# Changing a minibinder against a Pseudopedobacter SEC-C motif domain protein

Target, the SEC-C motif domain protein: MCPCGSNLDYSLCCMPYHQAKKIAESPLLLMKSRYSAYVMADADYILKTTAPTKVKLYRKGDILKWANSSKWLKLEILYSGEQTVEFKAHYFNEKMQLQIHHERSNFQLLNGKWYYFDADFF

Starting binder: QLSALEMLEEMIEFYVTIRARRRARRQNGDDDDDDDDDDDDEDEDEDDEEDMQMLGNMVEYFNQEGVTFSAKQILRLYLLIKRAKRLRQ

Co-folded model of the target and the binder:
């Protein structure tokens, strides 16, 4: 099953986005594909889908560290709008303590492609 | 049910993997972890306490999601942790 919470296998759901065979057509689809990329530790997809003006704020090693030091449990969508997605990602840290990453992400459409731009964290 | 057990098995593998990484870092000797309780793990009882605490955290998550485990199931999960740790030696 795909990590994003669909009832489809990963190969039929998020894998085509990670393989650049499909482009996410909405902020919600992009956010779900990025969550699956964290579960799959695909840092290149995270960097590639981050807005060009923001991508320098991120390092591949830091993305991989968080992805690999977390046991991802579920993705909970709280709100999905035209350019904004608010969600909770539930995961265990390295001490098996439940963590809830609560984020309201903003997205930009640039040359027909959606990019993660920035977020508020709660 | 089966999904909860599958996820719990994944949590156990994650725990055992992270524990193995932590122990490998300490054996290499240059950890900047100077005031932390050094887990030399020369006492099996201390290792068992960590395993029980981590299993408890896993079980508590499922309890919050409405899934409970019997005492027999919990014992079996604990033994699964011990087996997984042996396979990584």
């Amino acid at each position: 099953m795909c990590p994003c919470g669909s009832n489809l296998d990963y190969s039929l759901c998020c894998m085509p986005y990670h393989q650049a065979k499909k482009i996410a057509e909405s902020p919600l689809l992009l956010m779900k594909s990025r969550y699956s990329a964290y579960v799959m530790a695909d840092a290149d997809y995270i960097l590639k889908t981050t807005a060009p003006t923001k991508v320098k704020l991120y390092r591949k090693g830091d993305i991989l560290k968080w992805a690999n030091s977390s046991k991802w449990l579920k993705l909970e969508i709280l709100y999905s709008g035209e350019q904004t997605v608010e969600f909770k990602a539930h995961y265990f840290n390295e001490k098996m303590q439940l963590q809830i990453h609560h984020e309201r992400s903003n997205f930009q459409l640039l040359n027909g492609k959606w990019y993660y731009f920035d977020a508020d964290f709660f | 049910q089966l999904s909860a057990l599958e996820m719990l098995e994944e949590m156990i593998e994650f725990y055992v993997t992270i524990r193995a990484r932590r122990r490998a870092r300490r054996q290499n000797g240059d950890d900047d972890d100077d005031d932390d309780d050094d887990d030399d793990d020369e006492d099996e009882d201390e290792d068992d306490e960590e395993d029980m605490q981590m299993l408890g955290n896993m079980v508590e998550y499922f309890n919050q999601e409405g899934v409970t485990f019997s005492a027999k199931q919990i014992l079996r999960l604990y033994l699964l942790i011990k087996r997984a740790k042996r396979l990584r030696q």

All structures and outcomes here are computed, and no measurement confirms which way a change moves binding.

## Design 1

What follows from changing the binder's arginine 21 to tyrosine and glutamate 65 to serine? The design comes out behind the incumbent, the starting binder, in the prediction. In helix 1, Arg21 only grazes the target's Asn68, and tyrosine finds no lasting partner. In helix 2, uncharged serine gives up Glu65's salt bridge to the target's Lys74, probably the greater loss.

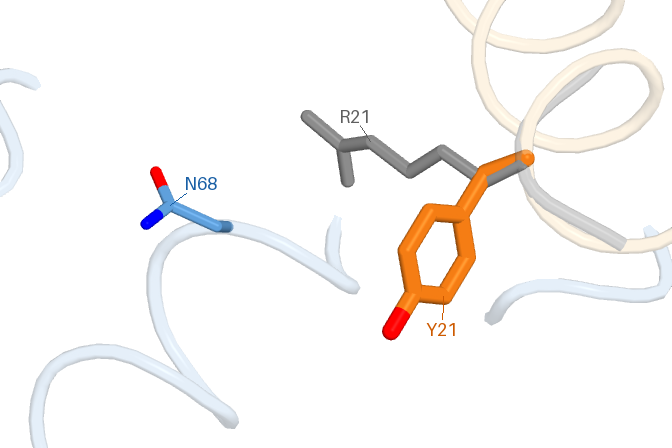
Arginine 21 to tyrosine beside Asn68, with the old side chain gray, the new one orange and target residues blue. These views use one predicted model apiece and draw its polar contacts as dashes; the text follows the consensus of the predictions, so the two can differ.

## Design 2

How do asparagine 57 to aspartate, tyrosine 61 to histidine and glutamate 65 to arginine fare together? The prediction puts them far behind, with no reliable pose. In the incumbent, these helix 2 positions hydrogen-bond to the backbone of the target's Met96, cover its Leu73, Phe92 and Leu98, and pair with its Lys74. A smaller, more polar ring and a positive charge near lysine are both plausible liabilities.

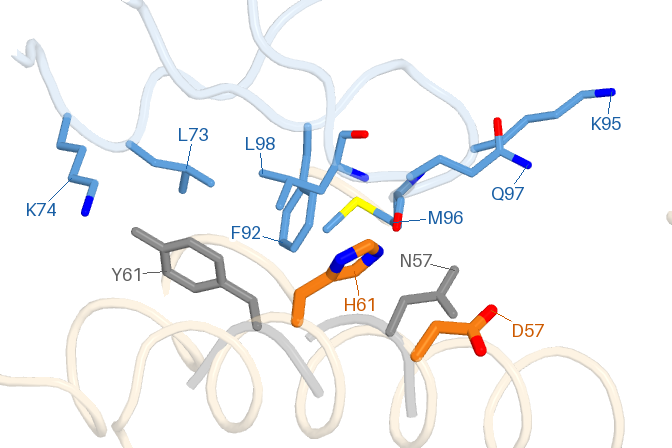
Tyrosine 61 to histidine and asparagine 57 to aspartate, laid onto the earlier pose near the target's Leu73, Phe92 and Met96.

## Design 3

What about methionine 7 to glutamine, glutamate 10 to aspartate and asparagine 57 to tyrosine? Predicted binding is about level, so the incumbent stays. In helix 1, Gln7 drops a faint contact with the target's Leu73, while Asp10 keeps the salt bridge to its Lys71. Tyr57 rests on the target's Met96 without the backbone hydrogen bond, a loss perhaps offset by a new one from the binder's Arg21 to the target's Asn68 backbone.

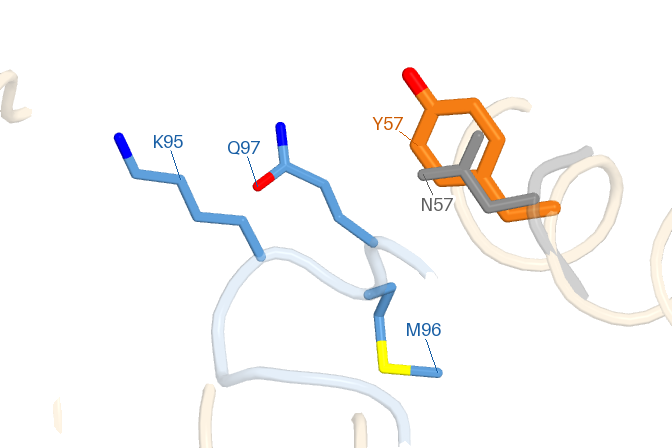
Asparagine 57 to tyrosine beside the target's Lys95, Met96 and Gln97.

## Design 4

What happens with glutamate 10 to glutamine and phenylalanine 14 to glutamate? The pair comes out far behind in the prediction, and its placement is uncertain. The incumbent's Phe14, in helix 1, lies against the target's Ser69, Ser70, Lys71, Asn93 and Met96. Burying a charge there would probably be costly, and neutral Gln10 cannot form a salt bridge with that lysine.

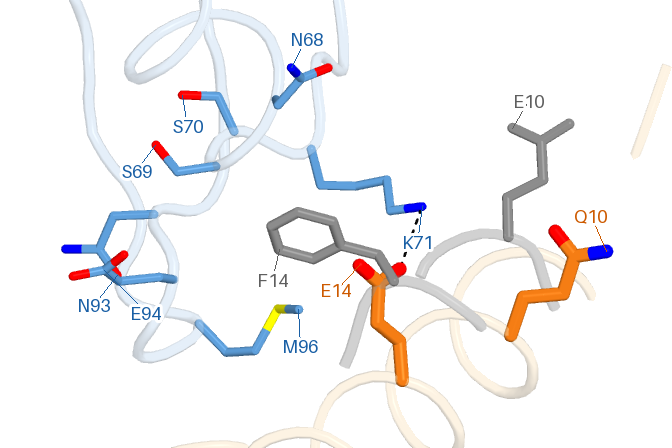
Phenylalanine 14 to glutamate and glutamate 10 to glutamine near the target's Ser69, Lys71 and Met96.

## Design 5

Where do isoleucine 18 to methionine, methionine 54 to alanine and tyrosine 61 to phenylalanine lead? They come out far ahead in the prediction, and this design becomes the incumbent. Met18 in helix 1 still touches the target's Glu94, and Ala54 in helix 2 its Met96. Phe61 keeps only the target's Leu73, but the binder's Arg25 gains a salt bridge to the target's Glu94, and Glu65 now also leans on the target's Lys74. Less bulk may let the helices settle better, though no single change can take the credit.

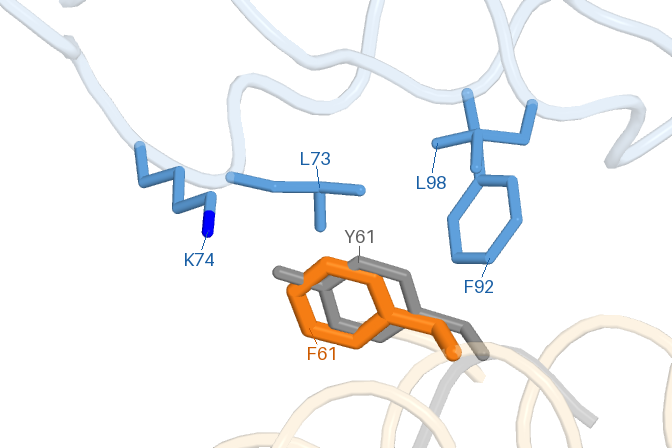
Tyrosine 61 to phenylalanine among the target's Leu73, Lys74, Phe92 and Leu98.

## Design 6

What comes of glutamate 10 to aspartate, methionine 58 to leucine and phenylalanine 61 to methionine? In the prediction, the design falls far behind. Asp10 still pairs with the target's Lys71, and Leu58 in helix 2 still meets its Met96. Met61 trades the target's Leu73 for Phe92, and the binder's Glu65 loses the target's Lys74. Despite new contacts elsewhere, helix 2 may sit less well without a ring at position 61.

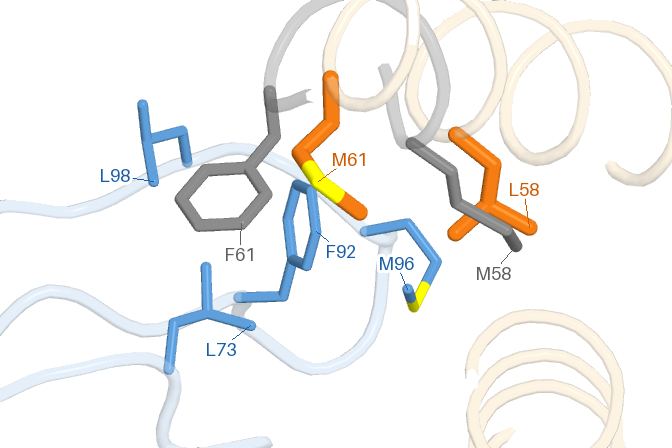
Methionine 58 to leucine and phenylalanine 61 to methionine beside the target's Leu73, Phe92 and Met96.

## Design 7

What do methionine 7 to glutamine, aspartate 40 to alanine and glycine 56 to asparagine do? The prediction is roughly a tie, leaving the incumbent in place. Gln7 again sheds a marginal contact with the target's Leu73. Loop position 40 and helix 2 position 56 hold no steady target contact before or after, which may explain their tolerance.

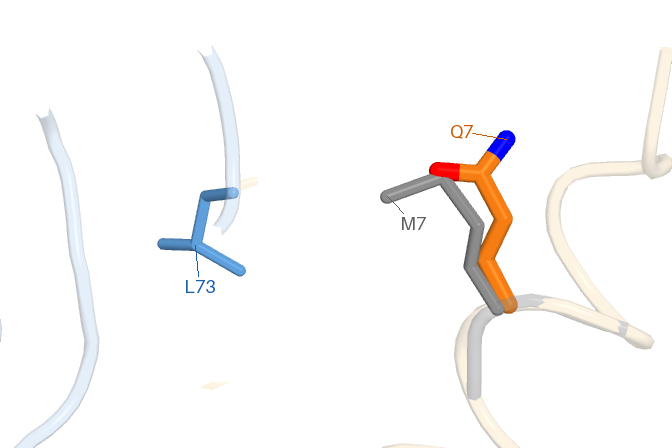
Methionine 7 to glutamine near the target's Leu73.

## Design 8

How about tyrosine 15 to phenylalanine and glutamate 65 to aspartate? This design comes out behind in the prediction. Phe15 in helix 1 preserves the contact with the target's Met96, but Asp65 loses its hold on the target's Lys74. The charge is unchanged, so the shorter side chain probably lacks the reach.

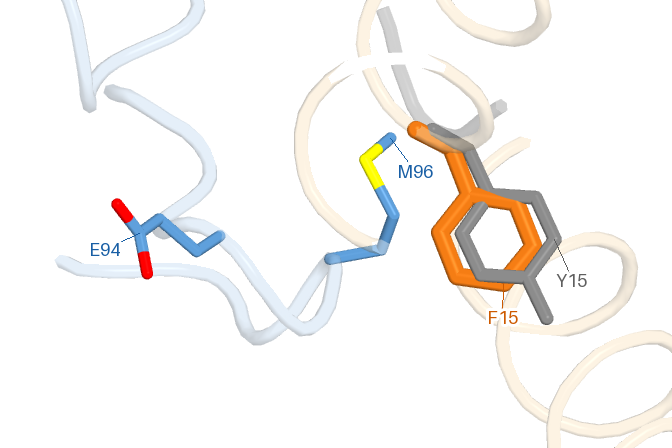
Tyrosine 15 to phenylalanine beside the target's Glu94 and Met96.

## Design 9

What results from phenylalanine 14 to glutamate, methionine 18 to isoleucine and arginine 21 to phenylalanine? These helix 1 changes land far behind in the prediction, without a trustworthy pose. The incumbent's Met18 touches the target's Glu94, and Arg21 only brushes its Asn68. Replacing the broadly packed Phe14 with a charge, as in design 4, is the likeliest cause.

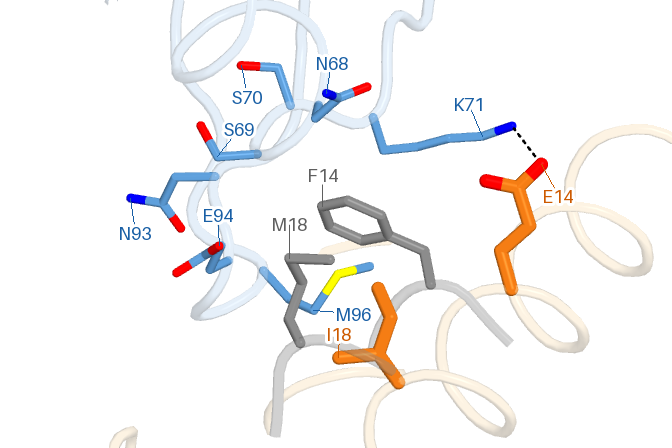
Phenylalanine 14 to glutamate and methionine 18 to isoleucine near the target's Ser69, Glu94 and Met96.

## Design 10

And phenylalanine 14 to glutamine, tyrosine 15 to valine and arginine 21 to leucine? Predicted binding is far behind, and no dependable pose emerges. Two neighboring rings that cover the target's Met96 disappear at once. Glutamine is neutral, so lost aromatic surface may matter even without an added charge.

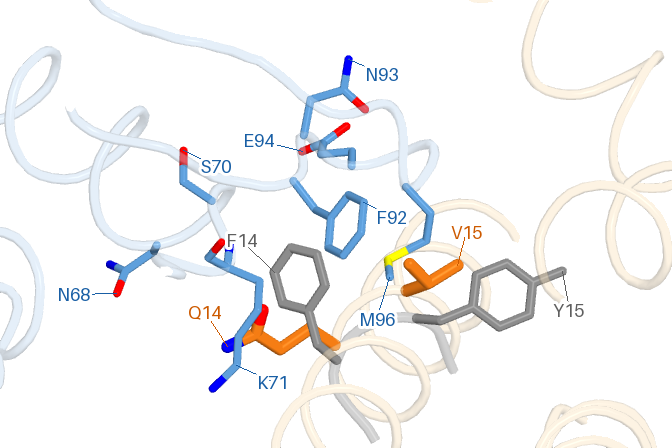
Phenylalanine 14 to glutamine and tyrosine 15 to valine, laid onto the earlier pose near the target's Lys71, Phe92 and Met96.

## Design 11

What is the effect of alanine 4 to proline, arginine 19 to lysine and leucine 87 to alanine? The design comes out ahead in the prediction and takes over as incumbent. None of these positions, the first two in helix 1 and the last in helix 3, steadily touches the target. The binder's Gln1, Met11 and Phe61 pick up the target's Met1, Lys71 and Phe92 respectively, while Glu65 loses packing but keeps its salt bridge. The contacts do not reveal how the changes produce this.

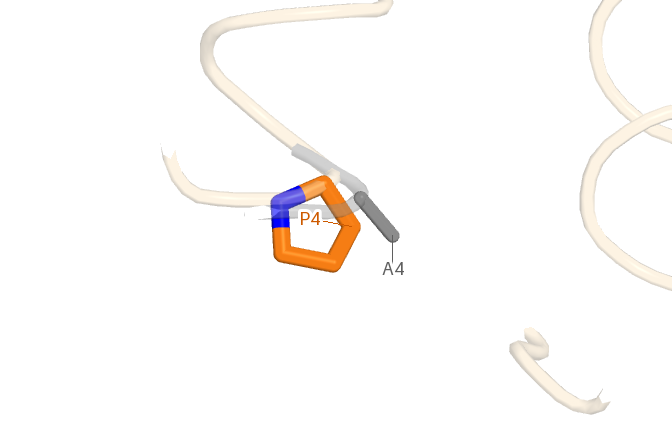
Alanine 4 to proline, with no target residue close enough to draw.

## Design 12

How does the binder respond to arginine 25 to leucine, alanine 54 to phenylalanine and phenylalanine 61 to tyrosine? It drops far behind in the prediction, with its pose in doubt. Leucine cannot replace the salt bridge from Arg25, in helix 1, to the target's Glu94. Phe54 may crowd the target's Met96, and Tyr61 returns a hydroxyl to a greasy patch. Their separate effects are unknown.

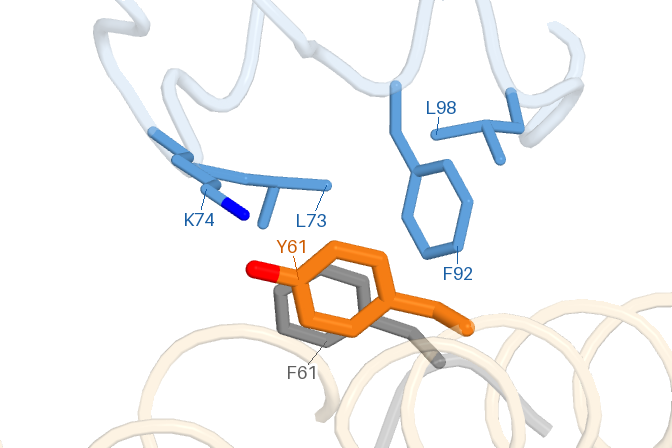
Phenylalanine 61 to tyrosine near the target's Leu73, Phe92 and Leu98.

## Design 13

What follows from methionine 11 to leucine, arginine 25 to aspartate and asparagine 57 to tryptophan? The prediction leaves this design far behind. Leu11 in helix 1 retains the target's Lys71, Phe92 and Met96. Trp57 lies against the target's Met96 and Gln97 but forfeits the backbone hydrogen bond. Since design 3 tolerates losing that bond, suspicion falls more on Asp25, which loses the salt bridge and may repel the target's Glu94.

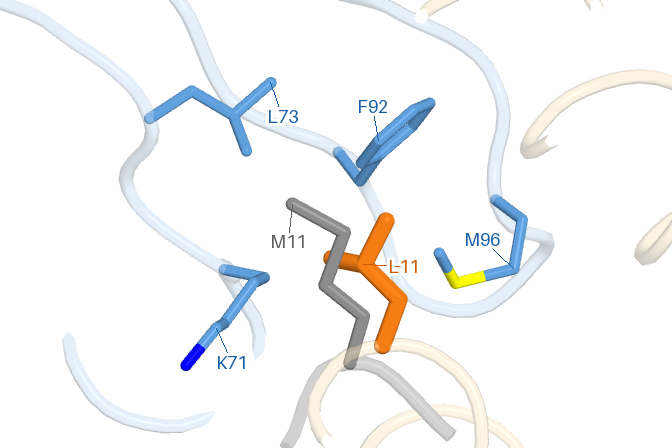
Methionine 11 to leucine among the target's Lys71, Leu73, Phe92 and Met96.

## Design 14

Where do phenylalanine 14 to methionine, arginine 22 to lysine and glutamate 65 to alanine leave the binder? It comes out far behind in the prediction and cannot be placed with confidence. Lysine keeps the charge with which Arg22, in helix 1, pairs with the target's Glu94. Alanine cannot pair with the target's Lys74, however, and flexible methionine may be a poor substitute for a flat ring.

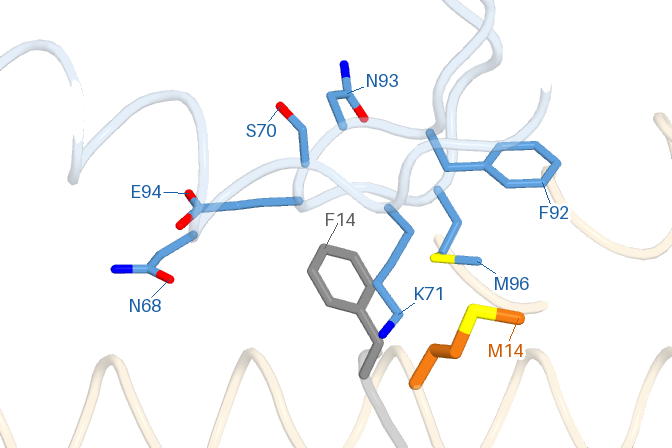
Phenylalanine 14 to methionine near the target's Ser70, Lys71, Asn93 and Met96.

## Design 15

What happens with methionine 11 to isoleucine and phenylalanine 14 to tryptophan? The two designs are about even in the prediction, and the incumbent remains. Ile11 exchanges the target's Met96 for Leu73. Trp14 keeps the target's Ser69, Ser70, Lys71 and Met96 while releasing Asn93 and Glu94. Set beside the other substitutions at position 14, this suggests that an aromatic ring is what counts.

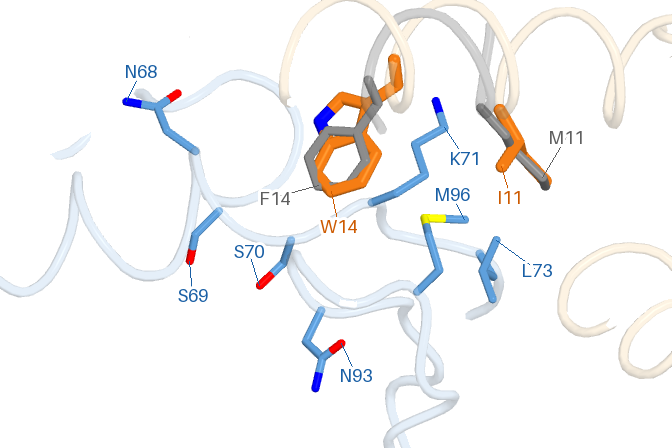
Phenylalanine 14 to tryptophan and methionine 11 to isoleucine beside the target's Ser69, Lys71, Leu73 and Met96.

## Design 16

What about tyrosine 15 to valine, arginine 25 to asparagine and alanine 54 to phenylalanine? Together they finish far behind in the prediction. Val15 and Phe54 both touch the target's Met96, and Phe54 adds its Phe92. Yet Asn25 loses the salt bridge to the target's Glu94, and the binder's Phe14 slips off the target's Asn93 and Glu94. Bulk at position 54 may displace the binder from that loop.

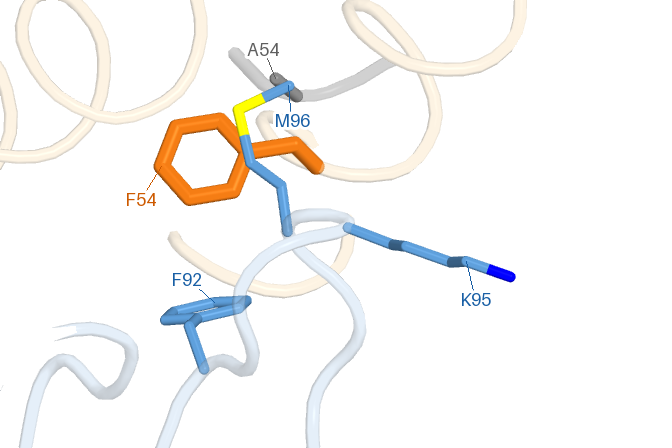
Alanine 54 to phenylalanine beside the target's Phe92, Lys95 and Met96.

## Design 17

How do phenylalanine 61 to tryptophan and alanine 71 to serine compare? They come out ahead in the prediction, giving a new incumbent. Trp61 keeps the target's Leu73 and Phe92 and extends to Leu98. The binder's position 71, in helix 3, has no steady target contact either way. The larger ring probably covers the hydrophobic patch better, although it is not tested alone.

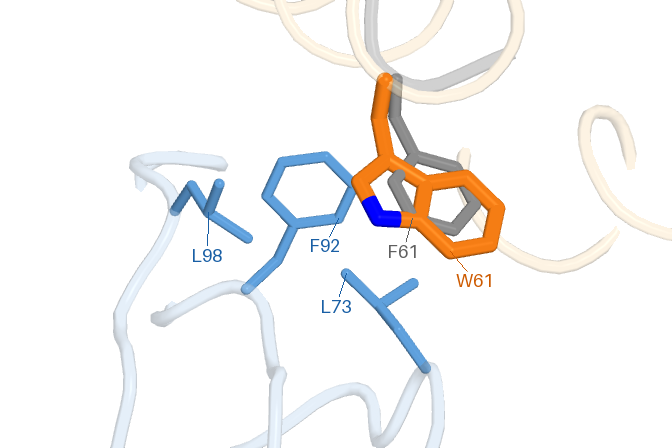
Phenylalanine 61 to tryptophan against the target's Leu73, Phe92 and Leu98.

## Design 18

What comes of aspartate 35 to glutamate and glycine 56 to aspartate? The prediction is essentially unchanged, and so is the incumbent. Neither loop position 35 nor helix 2 position 56 engages the target before or after, consistent with the small effect.

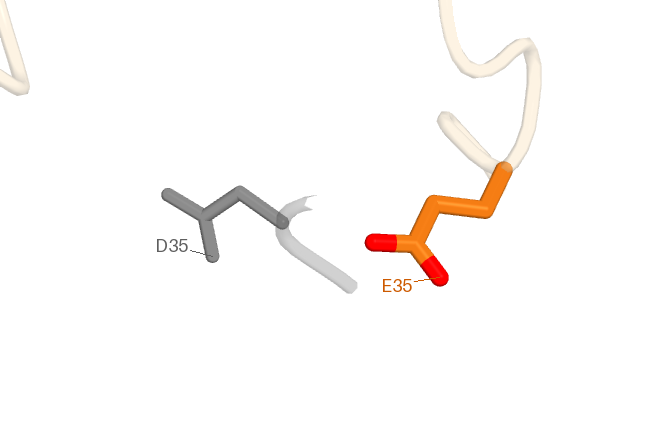
Aspartate 35 to glutamate, with the old binder laid onto the new pose and no target residue near enough to draw.

## Design 19

What do methionine 11 to valine, tyrosine 15 to leucine and aspartate 37 to serine bring? The design comes out far behind in the prediction. Val11 keeps the target's Lys71 and Phe92 but loses Leu73 and Met96. Leu15 still touches that methionine, and loop position 37 stays out of contact. The binder's Arg22 also loses a hydrogen bond to the target's Glu94 backbone. The smaller side chains probably underfill the interface.

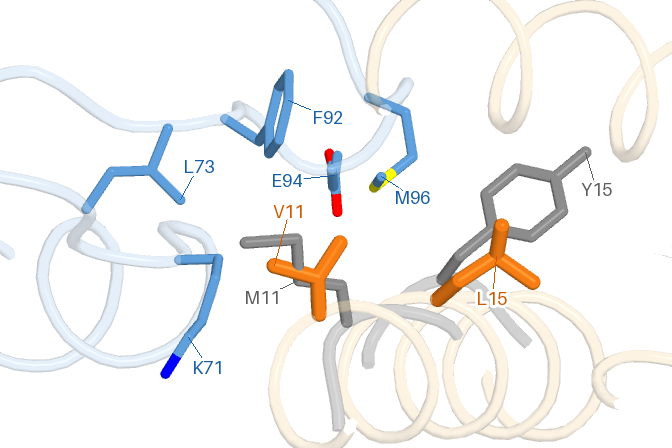
Methionine 11 to valine and tyrosine 15 to leucine near the target's Leu73, Phe92 and Met96.

## What the target wants

Design 17 is the best overall and carries the changes from designs 5, 11 and 17. It comes out far ahead of the start in the prediction, with a confidently modelled interface.

Final binder: QLSPLEMLEEMIEFYVTMKARRRARRQNGDDDDDDDDDDDDEDEDEDDEEDMQALGNMVEWFNQEGVTFSSKQILRLYLLIKRAKRARQ

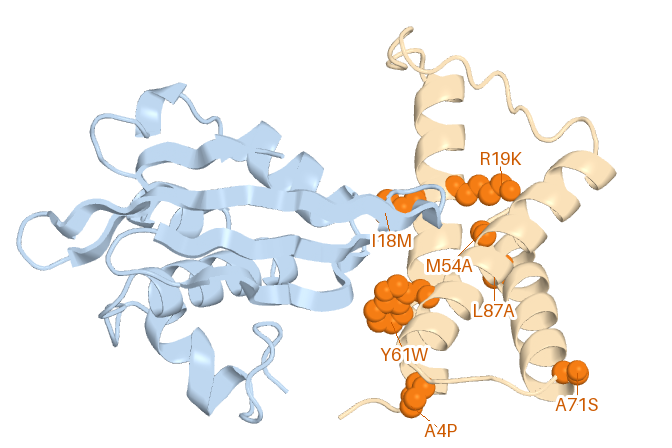
The final complex, with the target pale blue, the binder pale orange and side chains that differ from the start as orange spheres.

The predictions favor an aromatic ring at binder position 14, phenylalanine or tryptophan, against the target's Ser69 to Lys71 and Met96. They favor tryptophan at 61, across the target's Leu73, Phe92 and Leu98. Around the target's Met96, the preferred binder has a sizeable hydrophobic side chain at 11, Tyr15, a small Ala54, Met58 and a hydrogen-bonding Asn57, though tyrosine at 57 is tolerated in one combination.

Complementary charges surround this core. The predictions favor the binder's Arg22 and Arg25 at the target's Glu94, with Met18 packed alongside, an acid at 10 for the target's Lys71, and the full reach of Glu65 for its Lys74.

They disfavor designs that remove the ring at 14 or 61, shrink 11 to valine, replace Tyr15, put a bulky ring at 54, or break the salt bridges from 25 and 65. Because every design combines changes, each of these preferences is an inference.